Designing a minibinder against a MarR family regulator

How does a small helical protein fit a surface where opposite charges are interspersed with small nonpolar patches? That is the problem at this site on a MarR family transcriptional regulator from Pseudomonadota. Its helices present arginine and lysine alongside alanine, valine and threonine, while its loops carry aspartates. All structures and binding effects described here are computational estimates, and it would take experiments to confirm them.

Target sequence: MKVQEMAGHLIRRLNQTSTHIFAKQMQEDGVDLTPVQFAAMDTIASNPGIDQAGVAAKIAYDRATIGGVIDRLVQKGHVTRTVSEKDRRAREVRLTETGRALFQEILPKVERMQDEMLQELTPQERRIFLDLSRKALGKSAPQETD

Starting binder sequence: QSKEEAKALIRFFLAQDPELRKAYREFRRFKKEGNDSSADMAHEQFAQLFSQLSYAFGIYNEAFLSFVFSYVYNNFDDFDFDDDDFDDDDQ

The predicted pose of the binder on its target:
Amino acid sequence: MKVQEMAGHLIRRLNQTSTHIFAKQMQEDGVDLTPVQFAAMDTIASNPGIDQAGVAAKIAYDRATIGGVIDRLVQKGHVTRTVSEKDRRAREVRLTETGRALFQEILPKVERMQDEMLQELTPQERRIFLDLSRKALGKSAPQETD
Amino acid sequence: QSKEEAKALIRFFLAQDPELRKAYREFRRFKKEGNDSSADMAHEQFAQLFSQLSYAFGIYNEAFLSFVFSYVYNNFDDFDFDDDDFDDDDQ
């Protein structure tokens, strides 16, 4: 089997397409966010009082690198970080009012980006694609919040 | 001391991994161009690759790694590890 026919290669190309679509939308909106920064904001919005380690776990991101992602979001005024009363090593994170407003503005656009990414698939094929993707991830598959 | 350990490790890993070098060079280029979103993406890729190398070499100290990533981010203009691999700053 040629490498170009392997799942890892196809997934990498789909990720490149997804990243390109995201970057294009952010440029059109004048918004300075990366996909990982947006994923962190989504997780924080869905889990008030979550700490940095929790964000990393929920988005399957490396614990050593999540600090940089959160640093950028704090620098941009979208997130605040405080020391947990229960564990002084833990950093609780929350969206600011402006960060929440930005997140709410961008969320529906991000949801529509799936349509562009998967535009060559019928609605039935998209459902199958998502179902098979979740099955392939097994216990690693994202779970719905609440 | 931690700063010098970080510099040494950055140089060592950049010598080992072409993909890490690419991410590092893209980060610096985009920062200098003022393209903050592309710079952030390149830095995120650099951090992920660096962490993977670190773990393969038995380095798990999250605070140290976080310092490395912050150092690279904040010193993009003053220090070029690719150009400085053979730069003997004896001054």

The starting binder meets the target through its third and fourth helices. Every mutation is made in the binder, and each round is built on and compared with the running best, initially the starting design.

Round 1. What does L65N do in helix 4? It is predicted to improve binding and becomes the running best. The leucine rests against target A64, whereas asparagine only grazes it. Binder Y60 takes over from Y55 in hydrogen bonding to target D62, binder E44 reaches target V69, and binder S66 loses its bond to the target backbone. The benefit may come from this wider resettling, since the asparagine itself makes so little contact.

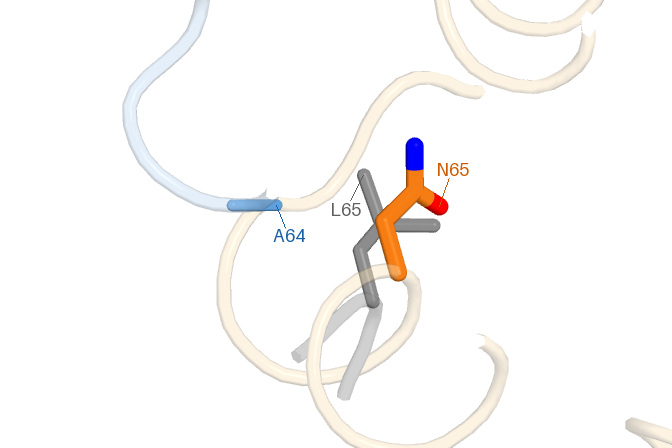
L65N beside target A64, with the old side chain in gray, the new one in orange and target residues in blue. These views use one predicted model apiece and draw its polar contacts as dashes; the text follows the consensus of the predictions, so the two can differ.

Round 2. How does E44Q fare in helix 3? Predicted affinity decreases sharply. The glutamate hydrogen bonds to target T34 and lies against target T34, V36 and V69, but the glutamine variant cannot be placed reliably on the target. The two side chains are nearly the same size, which suggests that an amide is a poor substitute for the carboxylate here.

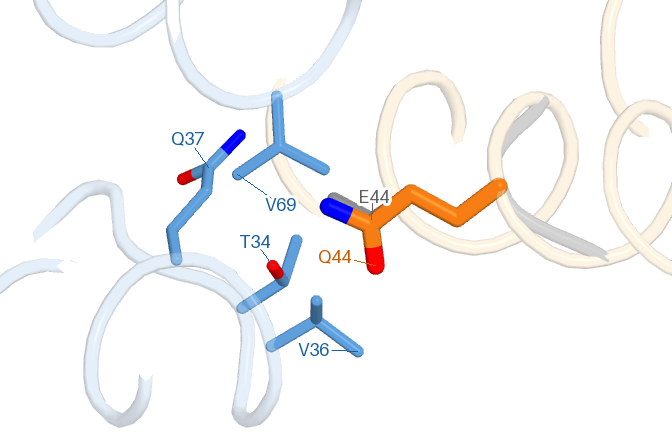
E44Q, laid onto the earlier design's pose, with target T34, V36, Q37 and V69.

Round 3. What happens when E62K reverses a charge in helix 4? The variant is a much poorer predicted binder. The glutamate forms a salt bridge with target R63. Lysine still touches that arginine, and target A64 too, but it puts one positive charge beside another, probably turning attraction into repulsion. Binder E44 also loses contact with target V69.

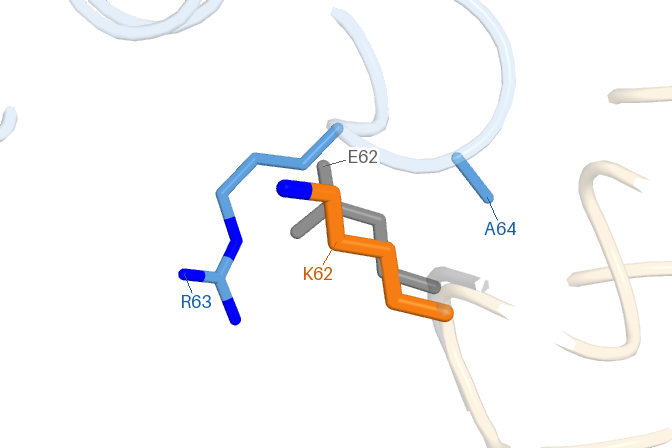
E62K with target R63 and A64.

Round 4. What comes of the nonpolar substitution E44I? It underperforms in silico. Isoleucine keeps the contacts with target V36 and V69, as suits a hydrocarbon side chain, but gives up both the hydrogen bond and the packing with target T34. Covering the valines appears to be only part of this position's job.

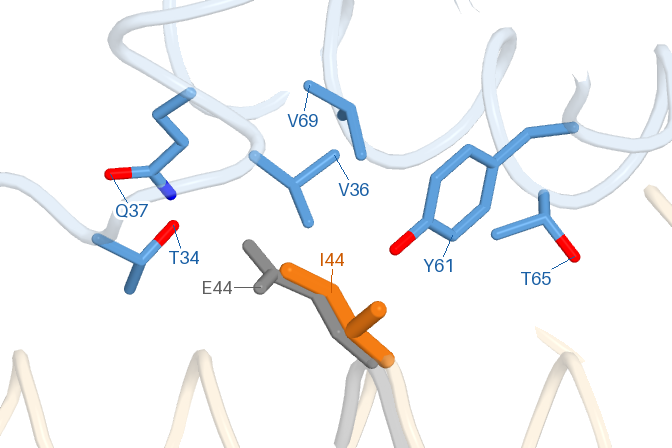
E44I among target T34, V36, Q37, Y61, T65 and V69.

Round 5. How does Y73Q in helix 4 affect the design? It is predicted to impair binding. Both side chains lie against target R72, and binder D40 even gains a salt bridge to that arginine. The contacts alone do not explain the loss, though an aromatic ring may offer arginine's flat, charged end a better surface than an amide does.

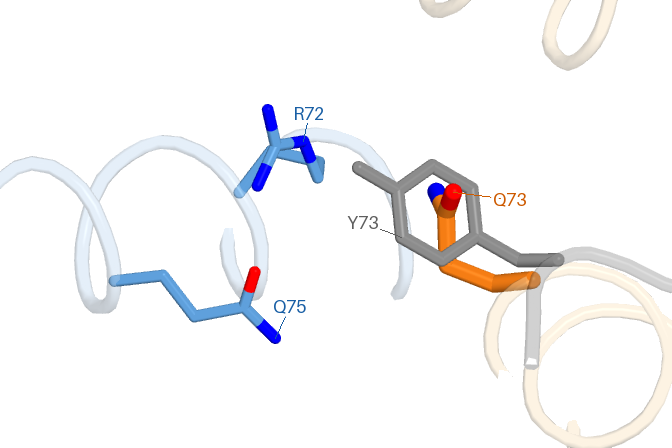
Y73Q with target R72 and Q75.

Round 6. What about I59V, in the loop between helices 3 and 4? Predicted affinity is about the same, and the mutation is not kept. Neither residue makes lasting contact with the target, so removing a methyl group probably leaves the interface undisturbed.

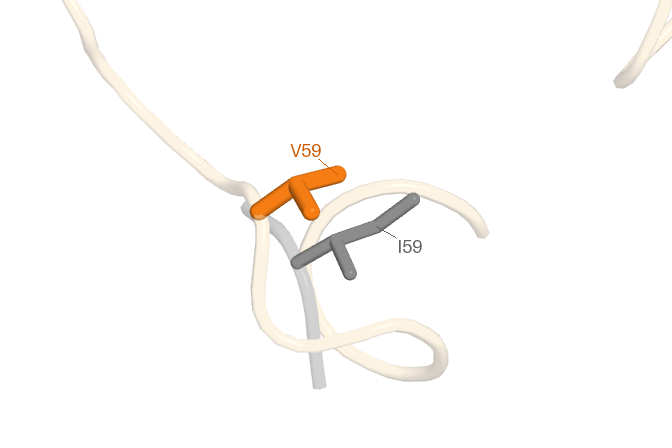
I59V, with no target residue near enough to be drawn.

Round 7. What is the effect of shortening an acid with E44D? The result is a poorer predicted binder. Aspartate retains the hydrogen bond to target T34 but no longer packs against target T34, V36 or V69. This complements round 4: isoleucine keeps the valine contacts, aspartate keeps the bond, and neither matches glutamate. The position seems to need both the carboxylate and the reach.

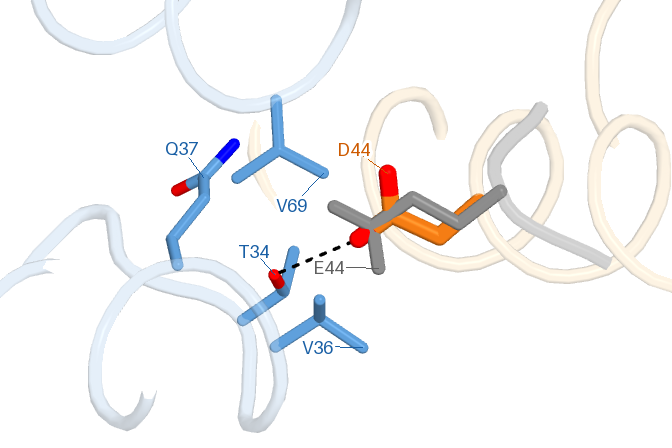
E44D with target T34, V36, Q37 and V69.

Round 8. How does the neutral replacement E62Q compare? It underperforms by a wide margin in silico. Glutamine touches target R63 and A64, and binder S66 regains its hydrogen bond to the backbone of target A64, but the salt bridge is gone. Losing the ion pair thus appears costly even without the repulsion that lysine could add.

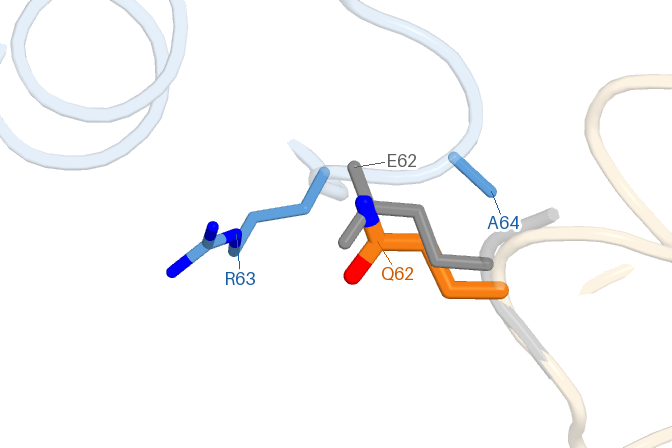
E62Q beside target R63 and A64.

Round 9. What does a larger ring do in Y73W? Predicted affinity increases, and the mutation joins L65N in the running best. Like tyrosine, tryptophan lies against target R72, and its broader ring may make a stronger cation–π interaction. Binder S37 gains a hydrogen bond to target D32, and binder Y60 gains one to the backbone of target A64. A salt bridge also forms between binder D40 and target R72, but it forms with Y73Q too, so it is unlikely to explain the gain alone.

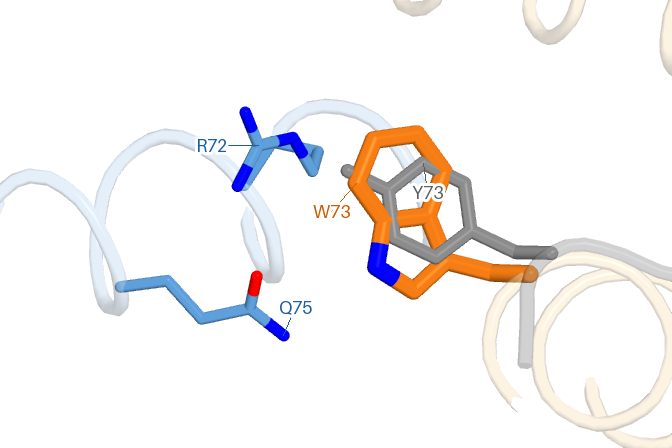
Y73W with target R72 and Q75.

Round 10. What follows from combining Y60V and E62D? The pair is predicted to impair binding severely. The loop tyrosine packs against target D62 and hydrogen bonds to both that residue and the backbone of target A64, while valine holds no stable contact. The binder's new aspartate still touches target R63, but without a salt bridge. Either loss could matter, and this round alone cannot separate them.

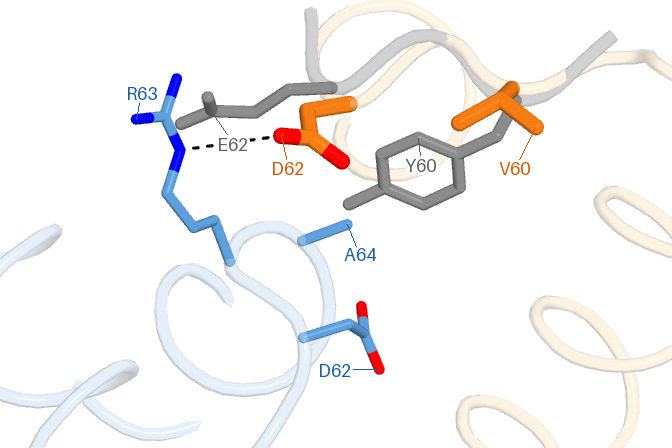
Y60V and E62D with target D62, R63 and A64.

Round 11. How do S37Y and A47H fare together in helix 3? They give a far poorer predicted binder. Serine hydrogen bonds to target D32; tyrosine keeps a backbone hydrogen bond with it and spreads over target A23, L33 and T34. Histidine touches target T65, as alanine does, while binder E44 slips off target V36. Crowding by one of the larger side chains is plausible, but neither is tested alone.

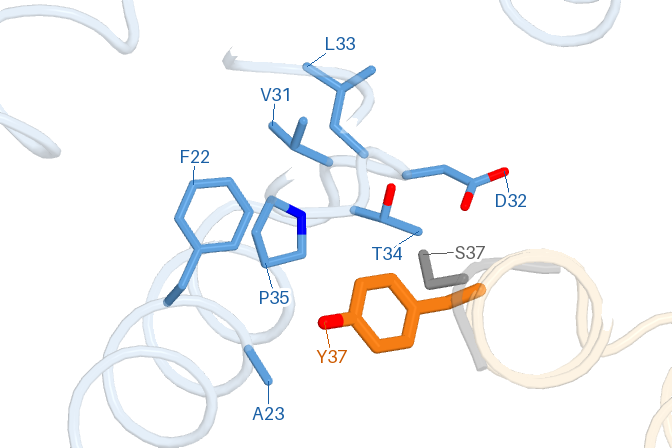
S37Y near target A23, D32, L33 and T34.

Round 12. What results from pairing E44I with W73F? Predicted affinity decreases. Isoleucine again keeps target V36 and V69 while losing target T34, and phenylalanine takes tryptophan's place against target R72. E44I is already unfavorable alone in round 4, so this result says little about the smaller ring.

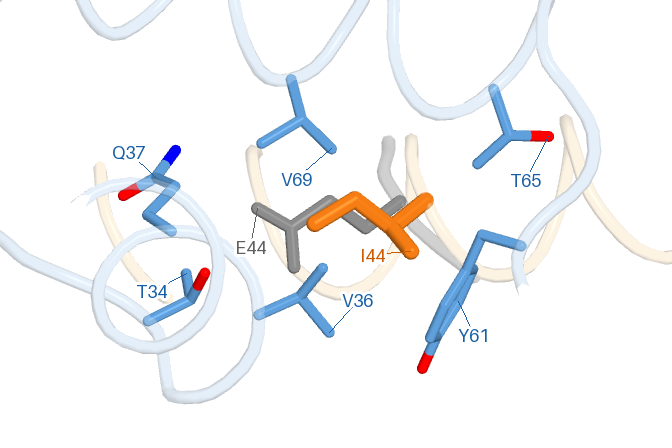
E44I with target T34, V36, V69 and their neighbors.

Round 13. What happens when E44G removes the side chain? The variant greatly underperforms in silico, and no dependable bound arrangement emerges. Glycine has nothing to replace the hydrogen bond to target T34 or the packing against target V36 and V69. Its flexibility may also weaken the binder's third helix.

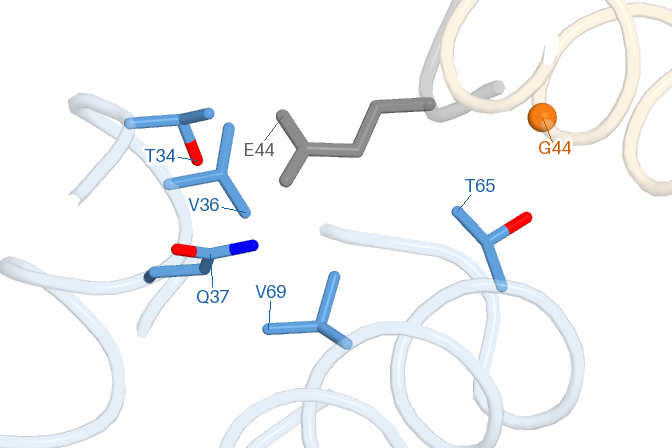
E44G with target T34, V36, Q37, T65 and V69.

Round 14. How does M41L in helix 3 compare? Predicted binding is essentially unchanged, so methionine stays. It lies against target T34 and P35, whereas leucine meets target T19 and T34, and binder E44 loses its contact with target V36. This patch seems to accept either hydrophobic shape.

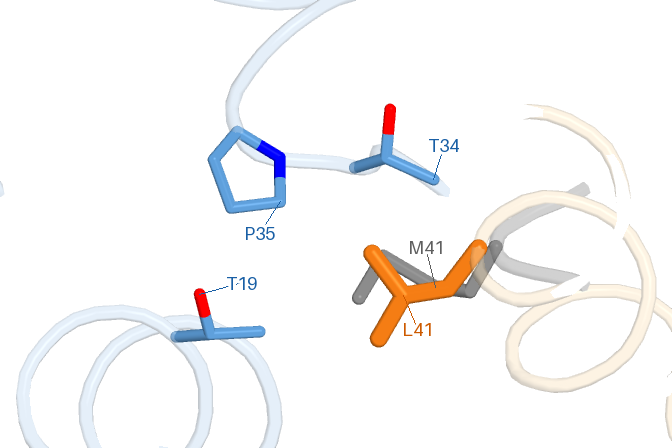
M41L with target T19, T34 and P35.

Round 15. What does E62D do by itself? It performs on a par with the running best in silico and is not carried forward. The shorter acid keeps both the packing and the salt bridge with target R63, and binder Y60 adds a hydrogen bond to that arginine's backbone. Charge seems to matter more than length here. The loss in round 10 therefore points to Y60V, either alone or through its combination with the shorter acid.

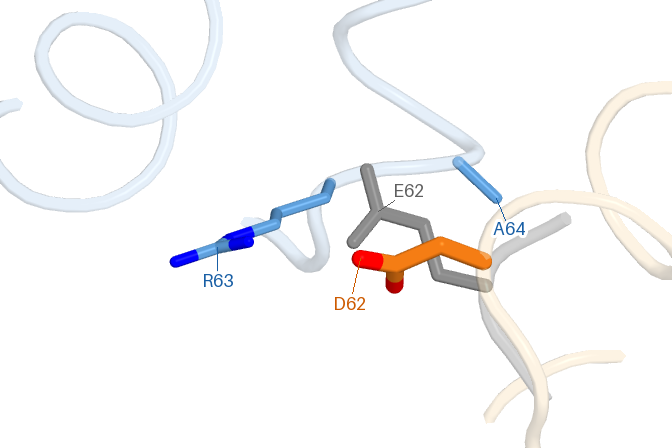
E62D beside target R63 and A64.

Round 16. What is the effect of A47K? Predicted affinity decreases steeply. Alanine sits against target T65, but with lysine the binder has no convincing placement, so its new contacts are unknown. A long, charged side chain probably does not fit where the two proteins approach so closely, a reading consistent with the histidine variant in round 11.

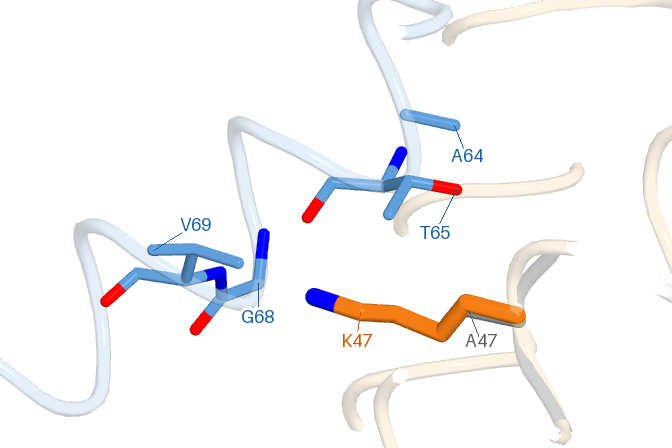
A47K, laid onto the earlier design's pose, with target A64, T65, G68 and V69.

Round 17. How does S37Y fare alongside Y55F? The pair outperforms the running best in silico, and both mutations are kept. At binder position 37, tyrosine trades serine's hydrogen bond to target D32 for packing against target A23, L33 and T34. Further along helix 3, phenylalanine settles against target D62, which the old tyrosine only brushes. Closer packing at either place may account for the gain. Because S37Y is accommodated here, A47H becomes the likelier source of trouble in round 11.

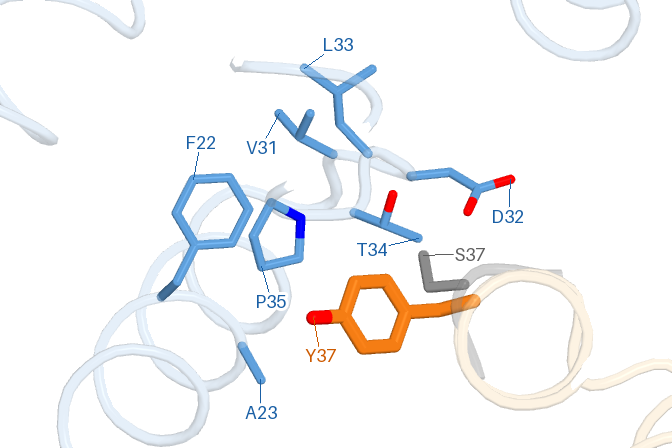
S37Y with target A23, L33, T34 and surrounding residues.

Round 18. What do Y37E and Q48I do together? They are predicted to impair binding greatly. Glutamate gives up the ring's contacts with target A23, L33 and T34 and brings a negative charge close to target D32. Isoleucine, also in helix 3, lies against target Y61 as glutamine does. Lost packing and repulsion offer a plausible explanation, although a cost from Q48I cannot be excluded.

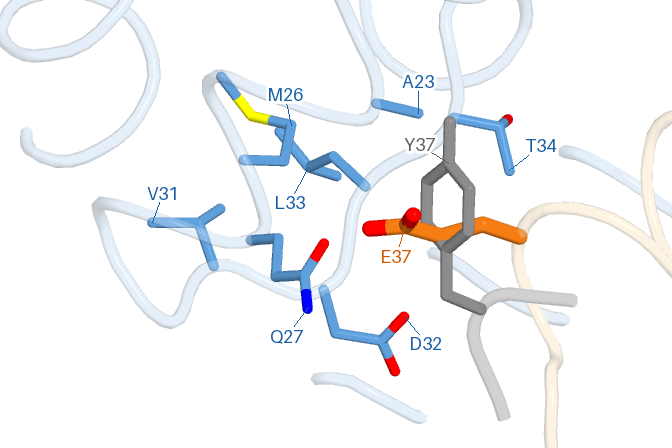
Y37E near target A23, D32, L33 and T34.

Round 19. What comes of exchanging two amides for hydrocarbons with Q48L and N65I? The variant is a much poorer predicted binder. Leucine keeps target Y61 and adds target T65, while isoleucine packs against target A64, which asparagine scarcely reaches. Elsewhere, however, binder E44 loses target V36, binder A47 loses target T65, and binder Y60 loses its hydrogen bond to target D62. The new packing may displace more useful contacts, though the share of each mutation is unknown.

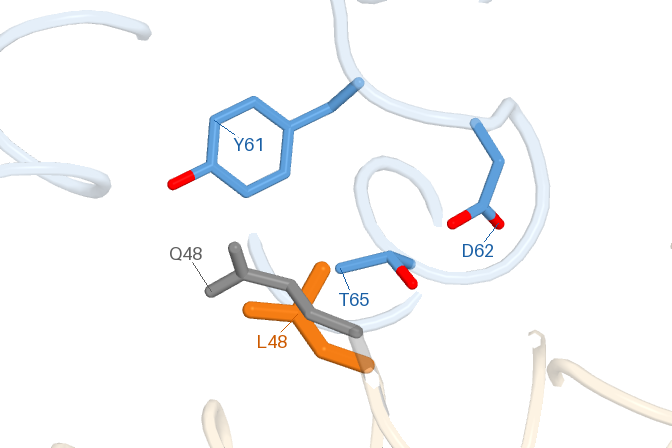
Q48L with target Y61, D62 and T65.

The best design overall is the one from round 17. It carries S37Y, Y55F, L65N and Y73W, is a far better predicted binder than the starting design, and has a confidently modelled interface.

Final binder sequence: QSKEEAKALIRFFLAQDPELRKAYREFRRFKKEGNDYSADMAHEQFAQLFSQLSFAFGIYNEAFNSFVFSYVWNNFDDFDFDDDDFDDDDQ

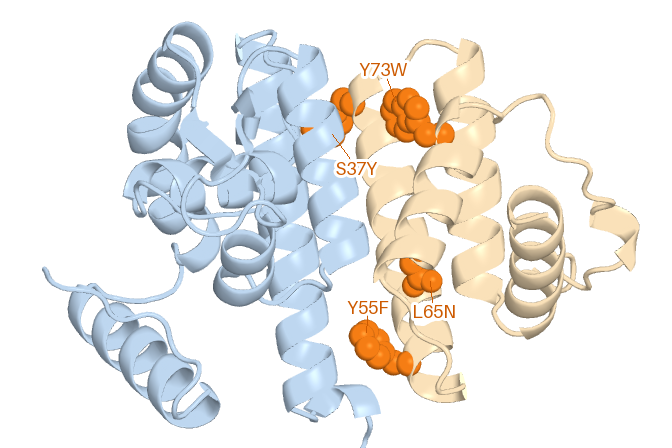
The final complex, with the target in pale blue, the binder in pale orange and the side chains that differ from the start as orange spheres.

What, then, does this target want from a binder? The predictions favor two acids with different requirements. Binder position 44 does best with glutamate, which both hydrogen bonds to target T34 and reaches target V36 and V69. Binder position 62 needs a negative charge opposite target R63, and either acid serves while binder Y60 is present. Binder D40 also pairs with target R72 and K76 in the model, though its importance is untested.

Around these charges, the predictions favor aromatic rings: tryptophan at binder position 73 against target R72, and tyrosine at position 60, hydrogen bonded to target D62 and the backbone of target A64. Binder Y37 and F55 are favored as a pair, the first covering target A23, L33 and T34 and the second meeting target D62. Of the residues tried, small alanine suits binder position 47 and asparagine suits position 65, while position 41 accepts methionine or leucine. Binder Q48 remains against target Y61, although its replacements are tested only in combinations.

The predictions argue against neutralizing either key acid, shortening binder E44, putting bulk at position 47 or, less certainly, adding another acid near target D32. They also disfavor extra hydrophobic contact that comes at the expense of the interactions made by binder E44, A47 and Y60.